Scientist: How does a small helical protein hold on to a site made mostly of loops, where arginines lie among acidic, polar and a few hydrophobic side chains? The target is eukaryotic translation initiation factor 4E type 2, and the binder has 75 residues.

The target sequence is: MPHTVSVESNASYTVSVESNTVSPAAGEHPLQYNYTLWYSRRTPSRPANTQSYEQNIRQIGTVASVEQFWKFYSHLVRPGDLTGHSDFHLFKEGIKPMWEDEANKNGGKWIIRLRKGLASRFWENIILAMLGEQFMVGEEICGVVVSIRFQEDILSIWNKTASDQVTTSRIRDTLRRVLNLPPNTIMEYKTHNDSLKDNSSFRNTKITL

The starting binder is: MSEEEKKEEEEEDKLLIEIVAQLLMAKHRAEKEGLLNIELYEHFADAIDELLVAYGDDEIFRAAEREFERRIAEQ

Here is the predicted structure of the unmutated complex.
Amino acid sequence: MPHTVSVESNASYTVSVESNTVSPAAGEHPLQYNYTLWYSRRTPSRPANTQSYEQNIRQIGTVASVEQFWKFYSHLVRPGDLTGHSDFHLFKEGIKPMWEDEANKNGGKWIIRLRKGLASRFWENIILAMLGEQFMVGEEICGVVVSIRFQEDILSIWNKTASDQVTTSRIRDTLRRVLNLPPNTIMEYKTHNDSLKDNSSFRNTKITL
Amino acid sequence: MSEEEKKEEEEEDKLLIEIVAQLLMAKHRAEKEGLLNIELYEHFADAIDELLVAYGDDEIFRAAEREFERRIAEQ
Repeated sequence: MPHTVSVESNASYTVSVESNTVSPAAGEHPLQYNYTLWYSRRTPSRPANTQSYEQNIRQIGTVASVEQFWKFYSHLVRPGDLTGHSDFHLFKEGIKPMWEDEANKNGGKWIIRLRKGLASRFWENIILAMLGEQFMVGEEICGVVVSIRFQEDILSIWNKTASDQVTTSRIRDTLRRVLNLPPNTIMEYKTHNDSLKDNSSFRNTKITL
Repeated sequence: MSEEEKKEEEEEDKLLIEIVAQLLMAKHRAEKEGLLNIELYEHFADAIDELLVAYGDDEIFRAAEREFERRIAEQ
């Protein structure tokens, strides 16, 4: 029996979530993977470390087809219209948007820092590239994140194997092409764990903003 | 809201705007001196973000940014 999930707050997030599985309806165009959208916002609090505590991450919904994605996406608040410290995460179904997830723990992410005003367009372009399987790295893509911050916005894409330089290089090259990034755009790869050997091979490639 | 409460809120906003503007100035100076690597940049961004999450909002940041821009234009 299908379930409908509604997200309250200052954004109108409405999705339909079917019990057990989400699958394409008859006549729809399947995605290669189902994808789940998540929303998170840090809540106002006293100035204490609240990492495990007051960040509220919510699963909004899962899509299995182009038609389901478009219906879902057309009703979302644009990232550029979010305020405060807010994130959207679009991850393959079954992968939590947290580094501790089994799919993520040995992985890493490409990070692109954006001046204000660019997030909505770049978010749209990167998610369409992911849903359309444009990265050509097998099963390595985990998901994408757009992070709205006060000074800047951040776009990132997560992959499973941080030490796979062929994969991480292909992801970088695809990002440059699909986002039409200026040549001086700073892109940084970070691993999710503190392993010195794997981390050092990708850190600080470009550090000037 | 009473007159006294409005005045206190305005003074708190001014303080926060000044603090954020000073952080922007410090980051700018570090950049000019060639001391701003990506890790240090992230620490500045995080400090500003934490302050505004806790005490401010987007309007406060924009006011601080305008003040910062005014100051660097005078240098």

Colleague: It has to match charge and shape together. All the structures and outcomes we discuss come from computation, not measurement. Each trial is compared with the baseline, meaning the best design so far.

Scientist: What happens with E31->Q + E42->Q, in the binder's first and second helices?

Colleague: The pair is predicted to be harmless, with no gain, so the baseline stays. Position 31 has no lasting contact in either form. Binder E42 forms salt bridges with target R113 and K190 but lies near the acidic E188. Glutamine still rests against R113, giving up both the attraction and the repulsion, which may roughly cancel. Binder V53 also loses touch with target F150.

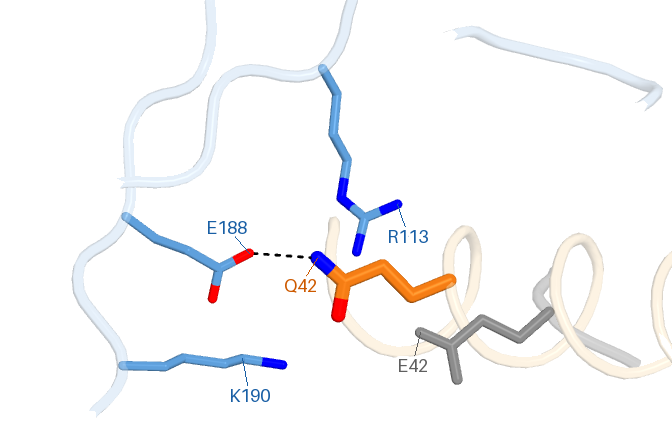
E42->Q is shown near target R113, E188 and K190, with the old side chain gray, the new one orange and target residues blue. Throughout, dashed lines are the polar contacts of just the one model drawn; a bond that most other predictions lack is treated as absent in the text.

Scientist: And E42->W + F44->V, both in helix 2?

Colleague: That ranks lower. The variant has no reliably modelled placement, so its contacts are unknown. Tryptophan cannot make the salt bridges of binder E42, and shrinking F44, which has no steady target contact, might disturb the binder's own packing. Either could be responsible.

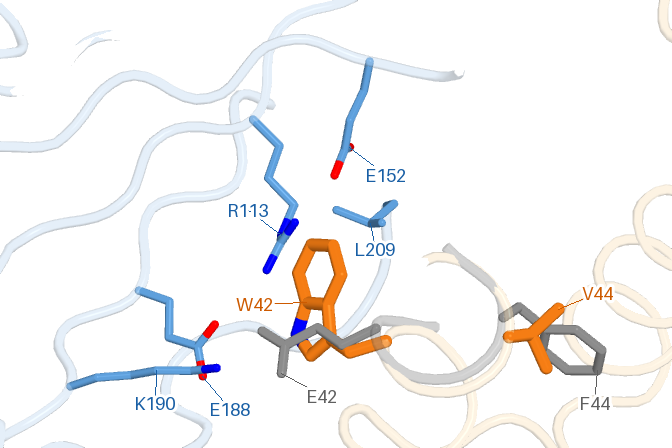
E42->W + F44->V is overlaid on the earlier pose, near target R113, E152, E188 and K190.

Scientist: What about the neighbouring pair Y41->R + E42->L?

Colleague: It is predicted to weaken binding, and again the binder's position is uncertain. In the baseline, binder Y41 lies against target R113 and E152 and hydrogen-bonds to the latter. Adding a positive charge while removing the adjacent negative one plausibly makes this stretch a poorer partner for R113.

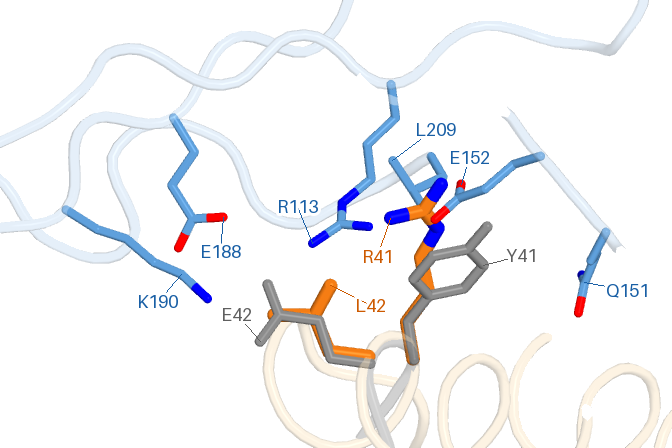
Y41->R + E42->L is superimposed on the earlier pose, beside target R113, E152, E188 and K190.

Scientist: How does E9->R + V53->A fare, in helices 1 and 2?

Colleague: It is predicted to strengthen binding greatly, and both substitutions enter the baseline. Binder V53 touches target H85 and F150, whereas alanine sits against R42 and H85. Binder R9, unlike the glutamate, reaches target R46, despite their like charges. Salt bridges appear from binder D13 to target R46 and from binder D49 to target R149, while binder I38 and Y41 part from target E188 and R113, respectively. A smaller residue at 53 may let the helix settle differently, though neither substitution is tested alone.

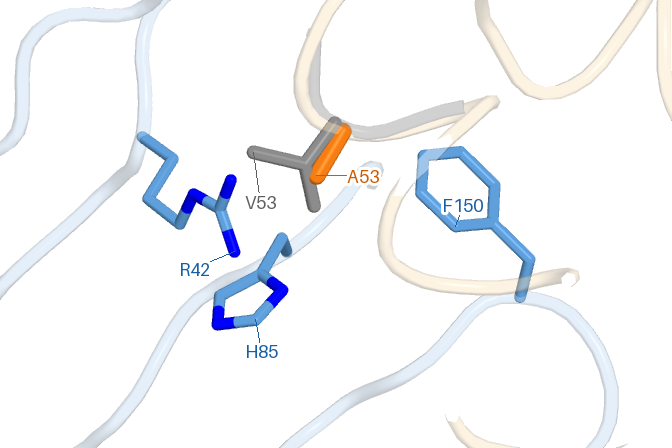
V53->A is shown with target R42, H85 and F150, the old binder laid onto the new pose.

Scientist: From there, what does Y41->R + A53->V do in helix 2?

Colleague: The predicted effect is strongly negative. Binder R41 gains a salt bridge to target E152 but brings positive charge close to R113. Valine touches target R42 and H85 as alanine does, yet binder D49 loses its bridge to target R149, and binder R9 leaves target R46. Extra bulk at 53 may displace the helix, and repulsion at 41 could contribute.

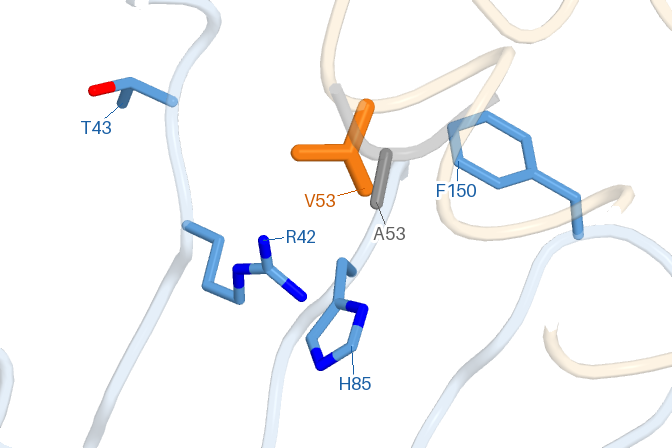
A53->V appears among target R42, T43, H85 and F150.

Scientist: Suppose aspartates in helices 1 and 2 change, with D13->T + D49->S?

Colleague: That is predicted to be very damaging. Binder T13 has no stable contact to replace the salt bridge with target R46. Binder S49 keeps the hydrogen bond to target H85 but loses R149. Binder Y41 regains target R113, evidently without making up the difference. I infer that at least one of these carboxylates matters on so arginine-rich a surface.

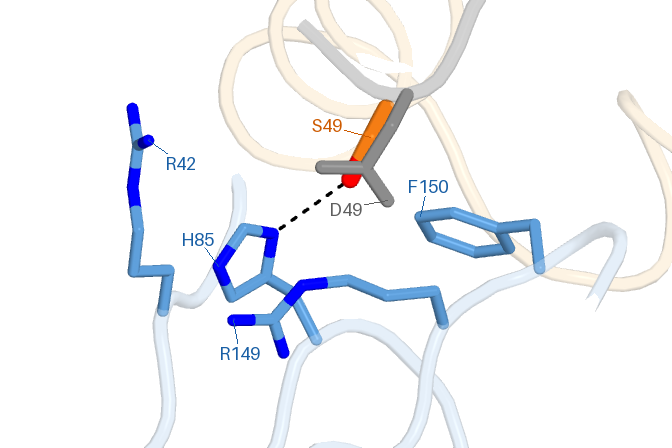
D49->S is drawn with target R42, H85, R149 and F150.

Scientist: What comes of E12->N + A54->R, in the same helices?

Colleague: It ranks far lower, and no trustworthy pose emerges. In the baseline, binder E12 leans on target P47, and binder A54 makes a backbone-to-backbone hydrogen bond with target S45. Arginine could in principle keep that bond, but both substitutions make the binder more positive beside a basic loop, which may be the trouble.

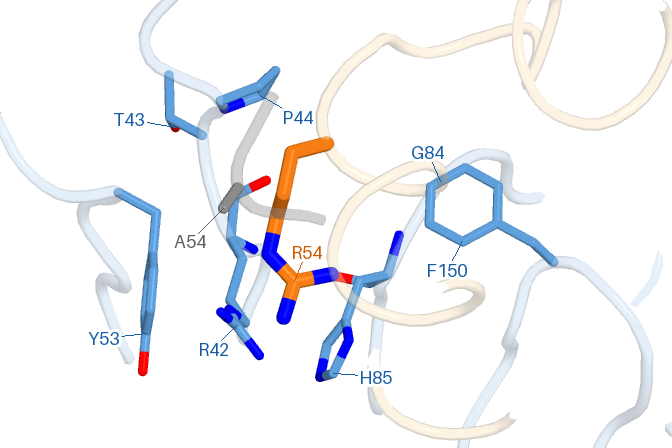
A54->R is overlaid on the earlier pose, with target residues including R42, P44, Y53 and H85.

Scientist: And L51->A + F61->S, in helices 2 and 3?

Colleague: This pair is predicted to be harmful. Binder F61 lies against target F150 and Q151, while serine reaches only F150. Binder D58 also loses F150, and binder D49 loses its bridge to target R149. Hydrogen bonds form from D49 to the F150 backbone and from binder E65 to Q151, but apparently do not compensate. Position 51 has no steady target contact either way, though trimming it could loosen the binder's fold.

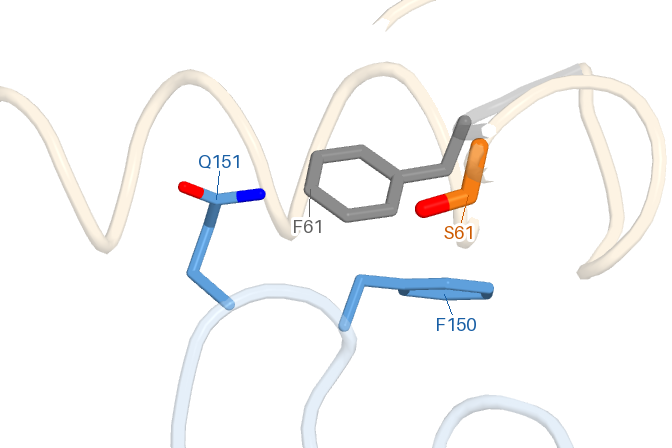
F61->S is shown beside target F150 and Q151.

Scientist: What is the outcome for Y41->F + D58->E, also in helices 2 and 3?

Colleague: Binding is predicted to weaken sharply. Without its hydroxyl, binder residue 41 cannot hydrogen-bond to target E152 and only grazes it and Q151. Binder E58 keeps the aspartate's hydrogen bond to the target G84 backbone and its contact with F150. The visible loss is at 41, but fitting a longer side chain at 58 could carry its own cost.

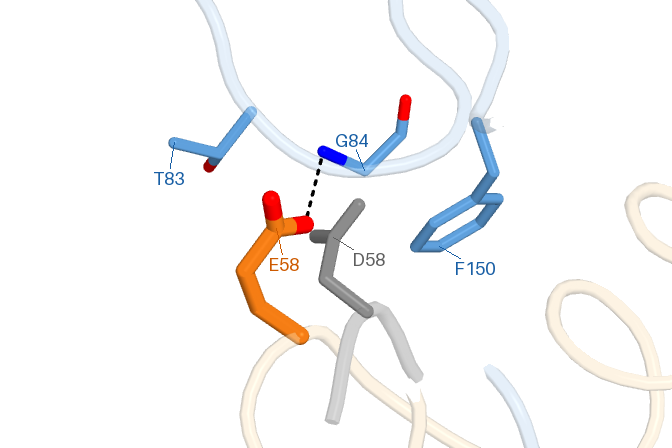
D58->E appears with target T83, G84 and F150.

Scientist: How about E33->Q + A54->M, in helices 1 and 2?

Colleague: It is predicted to be tolerated, ranking about level, and is not carried forward. Position 33 makes no persistent contact. Binder M54 keeps the backbone bond to target S45 and reaches the target's Y53, while binder D46 gains a salt bridge to target R113. There seems to be room at 54, but added contacts need not improve a design.

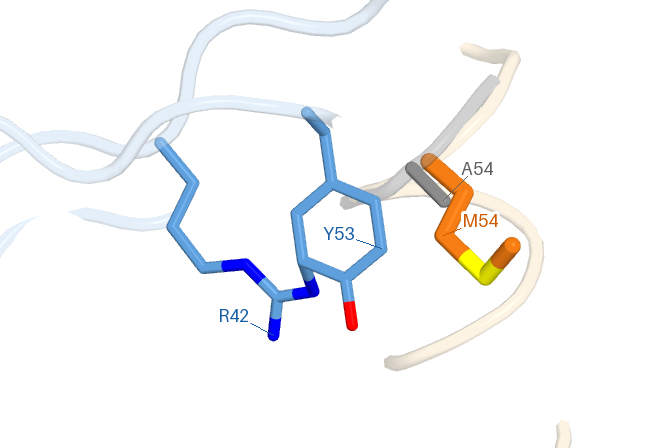
A54->M is drawn near target R42 and Y53.

Scientist: What does E50->L + F61->Y do, in helices 2 and 3?

Colleague: Its predicted effect is negative. Binder E50 forms a salt bridge with target R42, which leucine merely brushes. Binder Y61 contacts target F150 and Q151 just as phenylalanine does. The lost charge pair is the likelier cause, although the added hydroxyl is not ruled out.

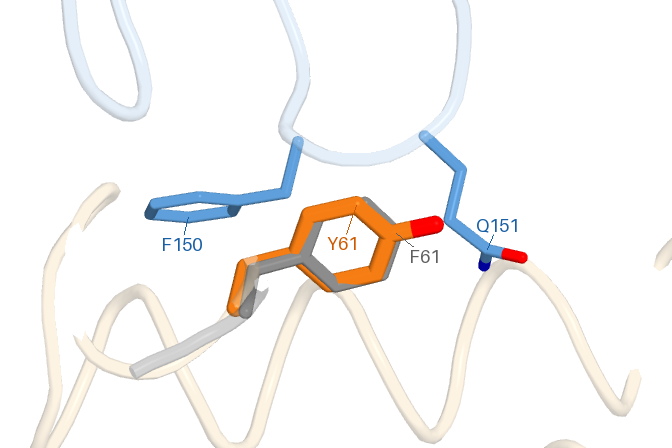
F61->Y is shown against target F150 and Q151.

Scientist: And E42->H + A53->G, along helix 2?

Colleague: That is predicted to be advantageous, and both join the baseline. Binder H42 stays against target R113 and hydrogen-bonds to E152, shedding the glutamate's salt bridges and its repulsion with E188. Binder G53 only skims target R42, P44, H85 and F150. Binder A45 now meets E152, and binder D46 pairs with R113, though close to the like-charged E152. Meanwhile binder Y41 loses its hydrogen bond to E152, and binder D49 loses its hydrogen bond to H85 and its bridge to target R149. Glycine usually costs helix stability, but here it may make room for a better overall fit. The credit cannot be divided between the substitutions.

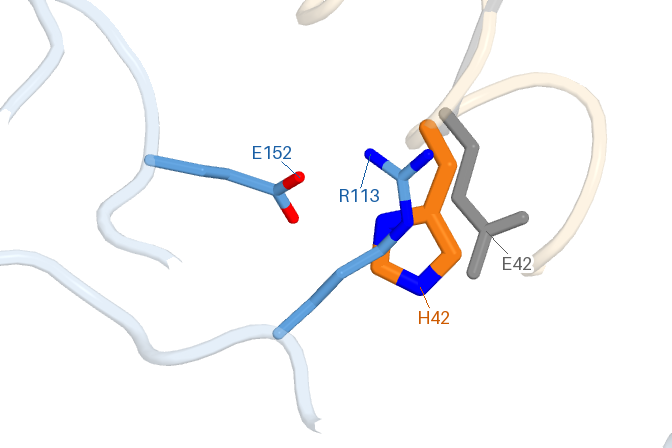
E42->H is shown with target R113 and E152, the old binder laid onto the new pose.

Scientist: What follows from E39->K + E65->M, in helices 2 and 3?

Colleague: The predicted effect is neutral, so the baseline stands. Neither position engages the target steadily before or after, which probably explains the tolerance. Binder F61 loses contact with target Q151 at no evident cost.

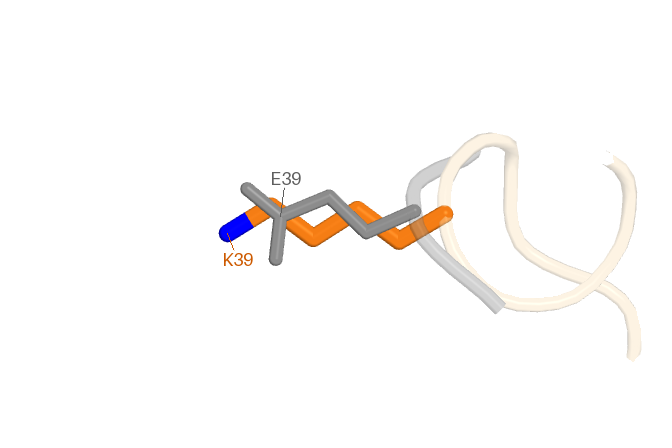
E39->K is shown with no target residue near enough to draw.

Scientist: What about E50->P + D57->R, in helix 2 and the following loop?

Colleague: The variant ranks much lower and cannot be placed with confidence. Proline removes the charge that pairs binder E50 with target R42, and tends to break helices. Binder D57 only lightly touches target F150, but an arginine there might be repelled by target R46.

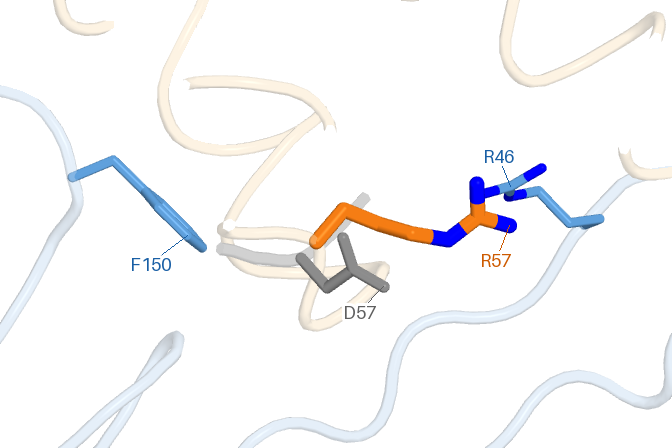
D57->R is overlaid on the earlier pose, near target R46 and F150.

Scientist: How does L16->F + I60->V do, in helices 1 and 3?

Colleague: It is predicted to be harmful. Both original residues graze target R46. Binder F16 makes fuller contact with it, and V60 remains marginal. The contacts do not explain the decline.

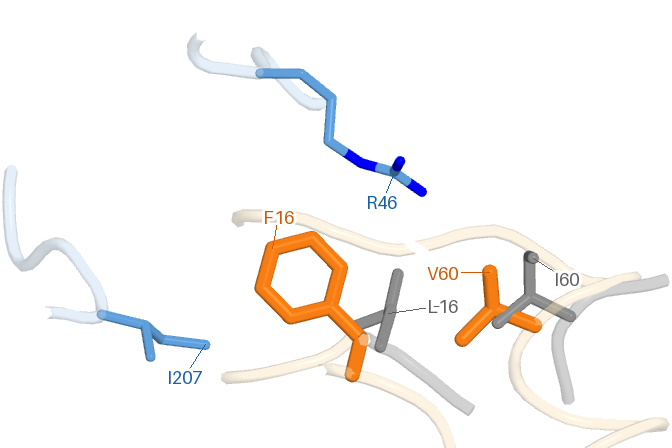
L16->F + I60->V is drawn with target R46 and I207.

Scientist: And G53->N + F61->W, in helices 2 and 3?

Colleague: Together they are predicted to weaken binding substantially. Binder N53 makes hydrogen bonds with target R42 and H85, and binder W61 retains target F150 and Q151. However, the binder loses the E50 bridge to R42, the A54 backbone bond to target S45, and the Y41 contact with target E152. Asparagine may win local contacts by pushing the helix off its other partners, though the larger ring could also interfere.

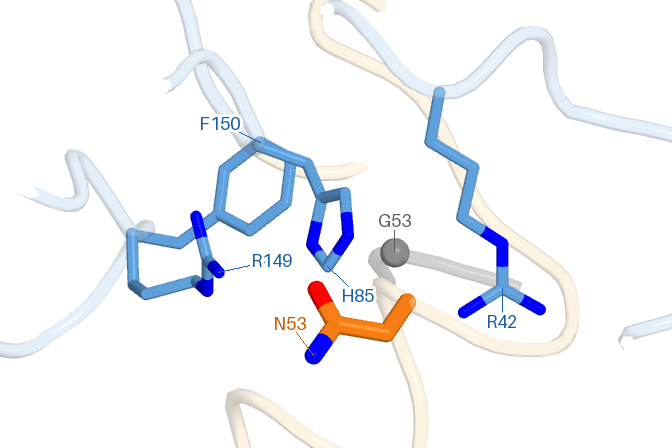
G53->N appears among target R42, H85, R149 and F150.

Scientist: What happens with G53->M + D58->L, in those same helices?

Colleague: That is predicted to be severely damaging, with no dependable pose. Methionine adds bulk where binder G53 already skims the target. Binder D58 rests on target T83 and hydrogen-bonds to the G84 backbone, a bond that a leucine side chain cannot make. Crowding and the lost polar anchor are both plausible causes.

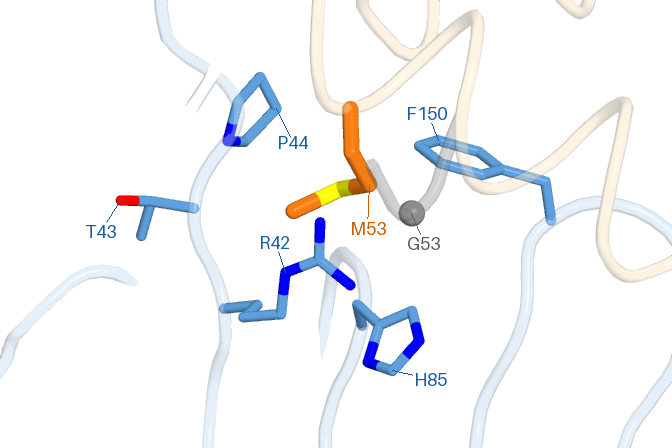
G53->M is superimposed on the earlier pose, among target R42, T43, P44, H85 and F150.

Scientist: Which design comes out best overall?

Colleague: The one carrying E9->R + E42->H + V53->G relative to the start. It ranks far higher than the starting binder, and its interface is predicted with confidence.

Its sequence is: MSEEEKKEREEEDKLLIEIVAQLLMAKHRAEKEGLLNIELYHHFADAIDELLGAYGDDEIFRAAEREFERRIAEQ

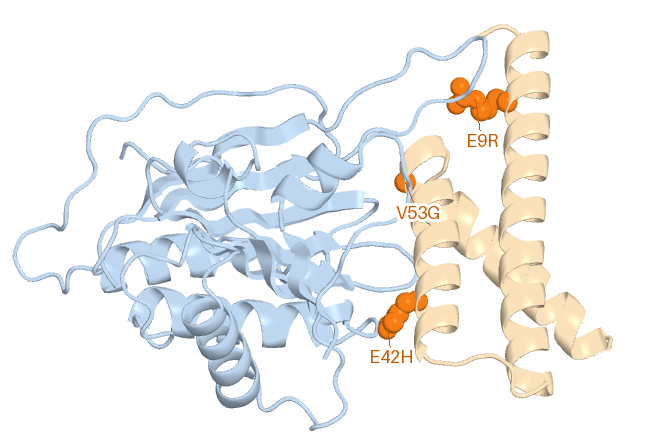
The whole final complex is shown with the target pale blue, the binder pale orange and side chains that differ from the start as orange spheres.

Scientist: So what does this target want from a binder?

Colleague: The predictions favor an interface carried by helix 2, with acids facing the target's arginines: binder D46 at target R113, E50 at R42 and, from helix 1, D13 at R46. Binder D49 ends up hydrogen-bonding to the target backbone from F150 to E152. Hydrophobic binder residues I48, L52 and F61 cover target F150 and Q151, while binder Y41 and H42 offer polar rings to E152. The binder's A54 backbone and short, acidic D58 hold the target loops at S45 and G84. At binder position 53, the favored designs have alanine or glycine.

The predictions disfavor designs that enlarge 53, put arginine at 41 or 54, strip out those acids, or place proline within helix 2. Binder positions 31, 33, 39 and 65 appear more forgiving. Since the substitutions come in pairs, each preference for a single position remains an inference.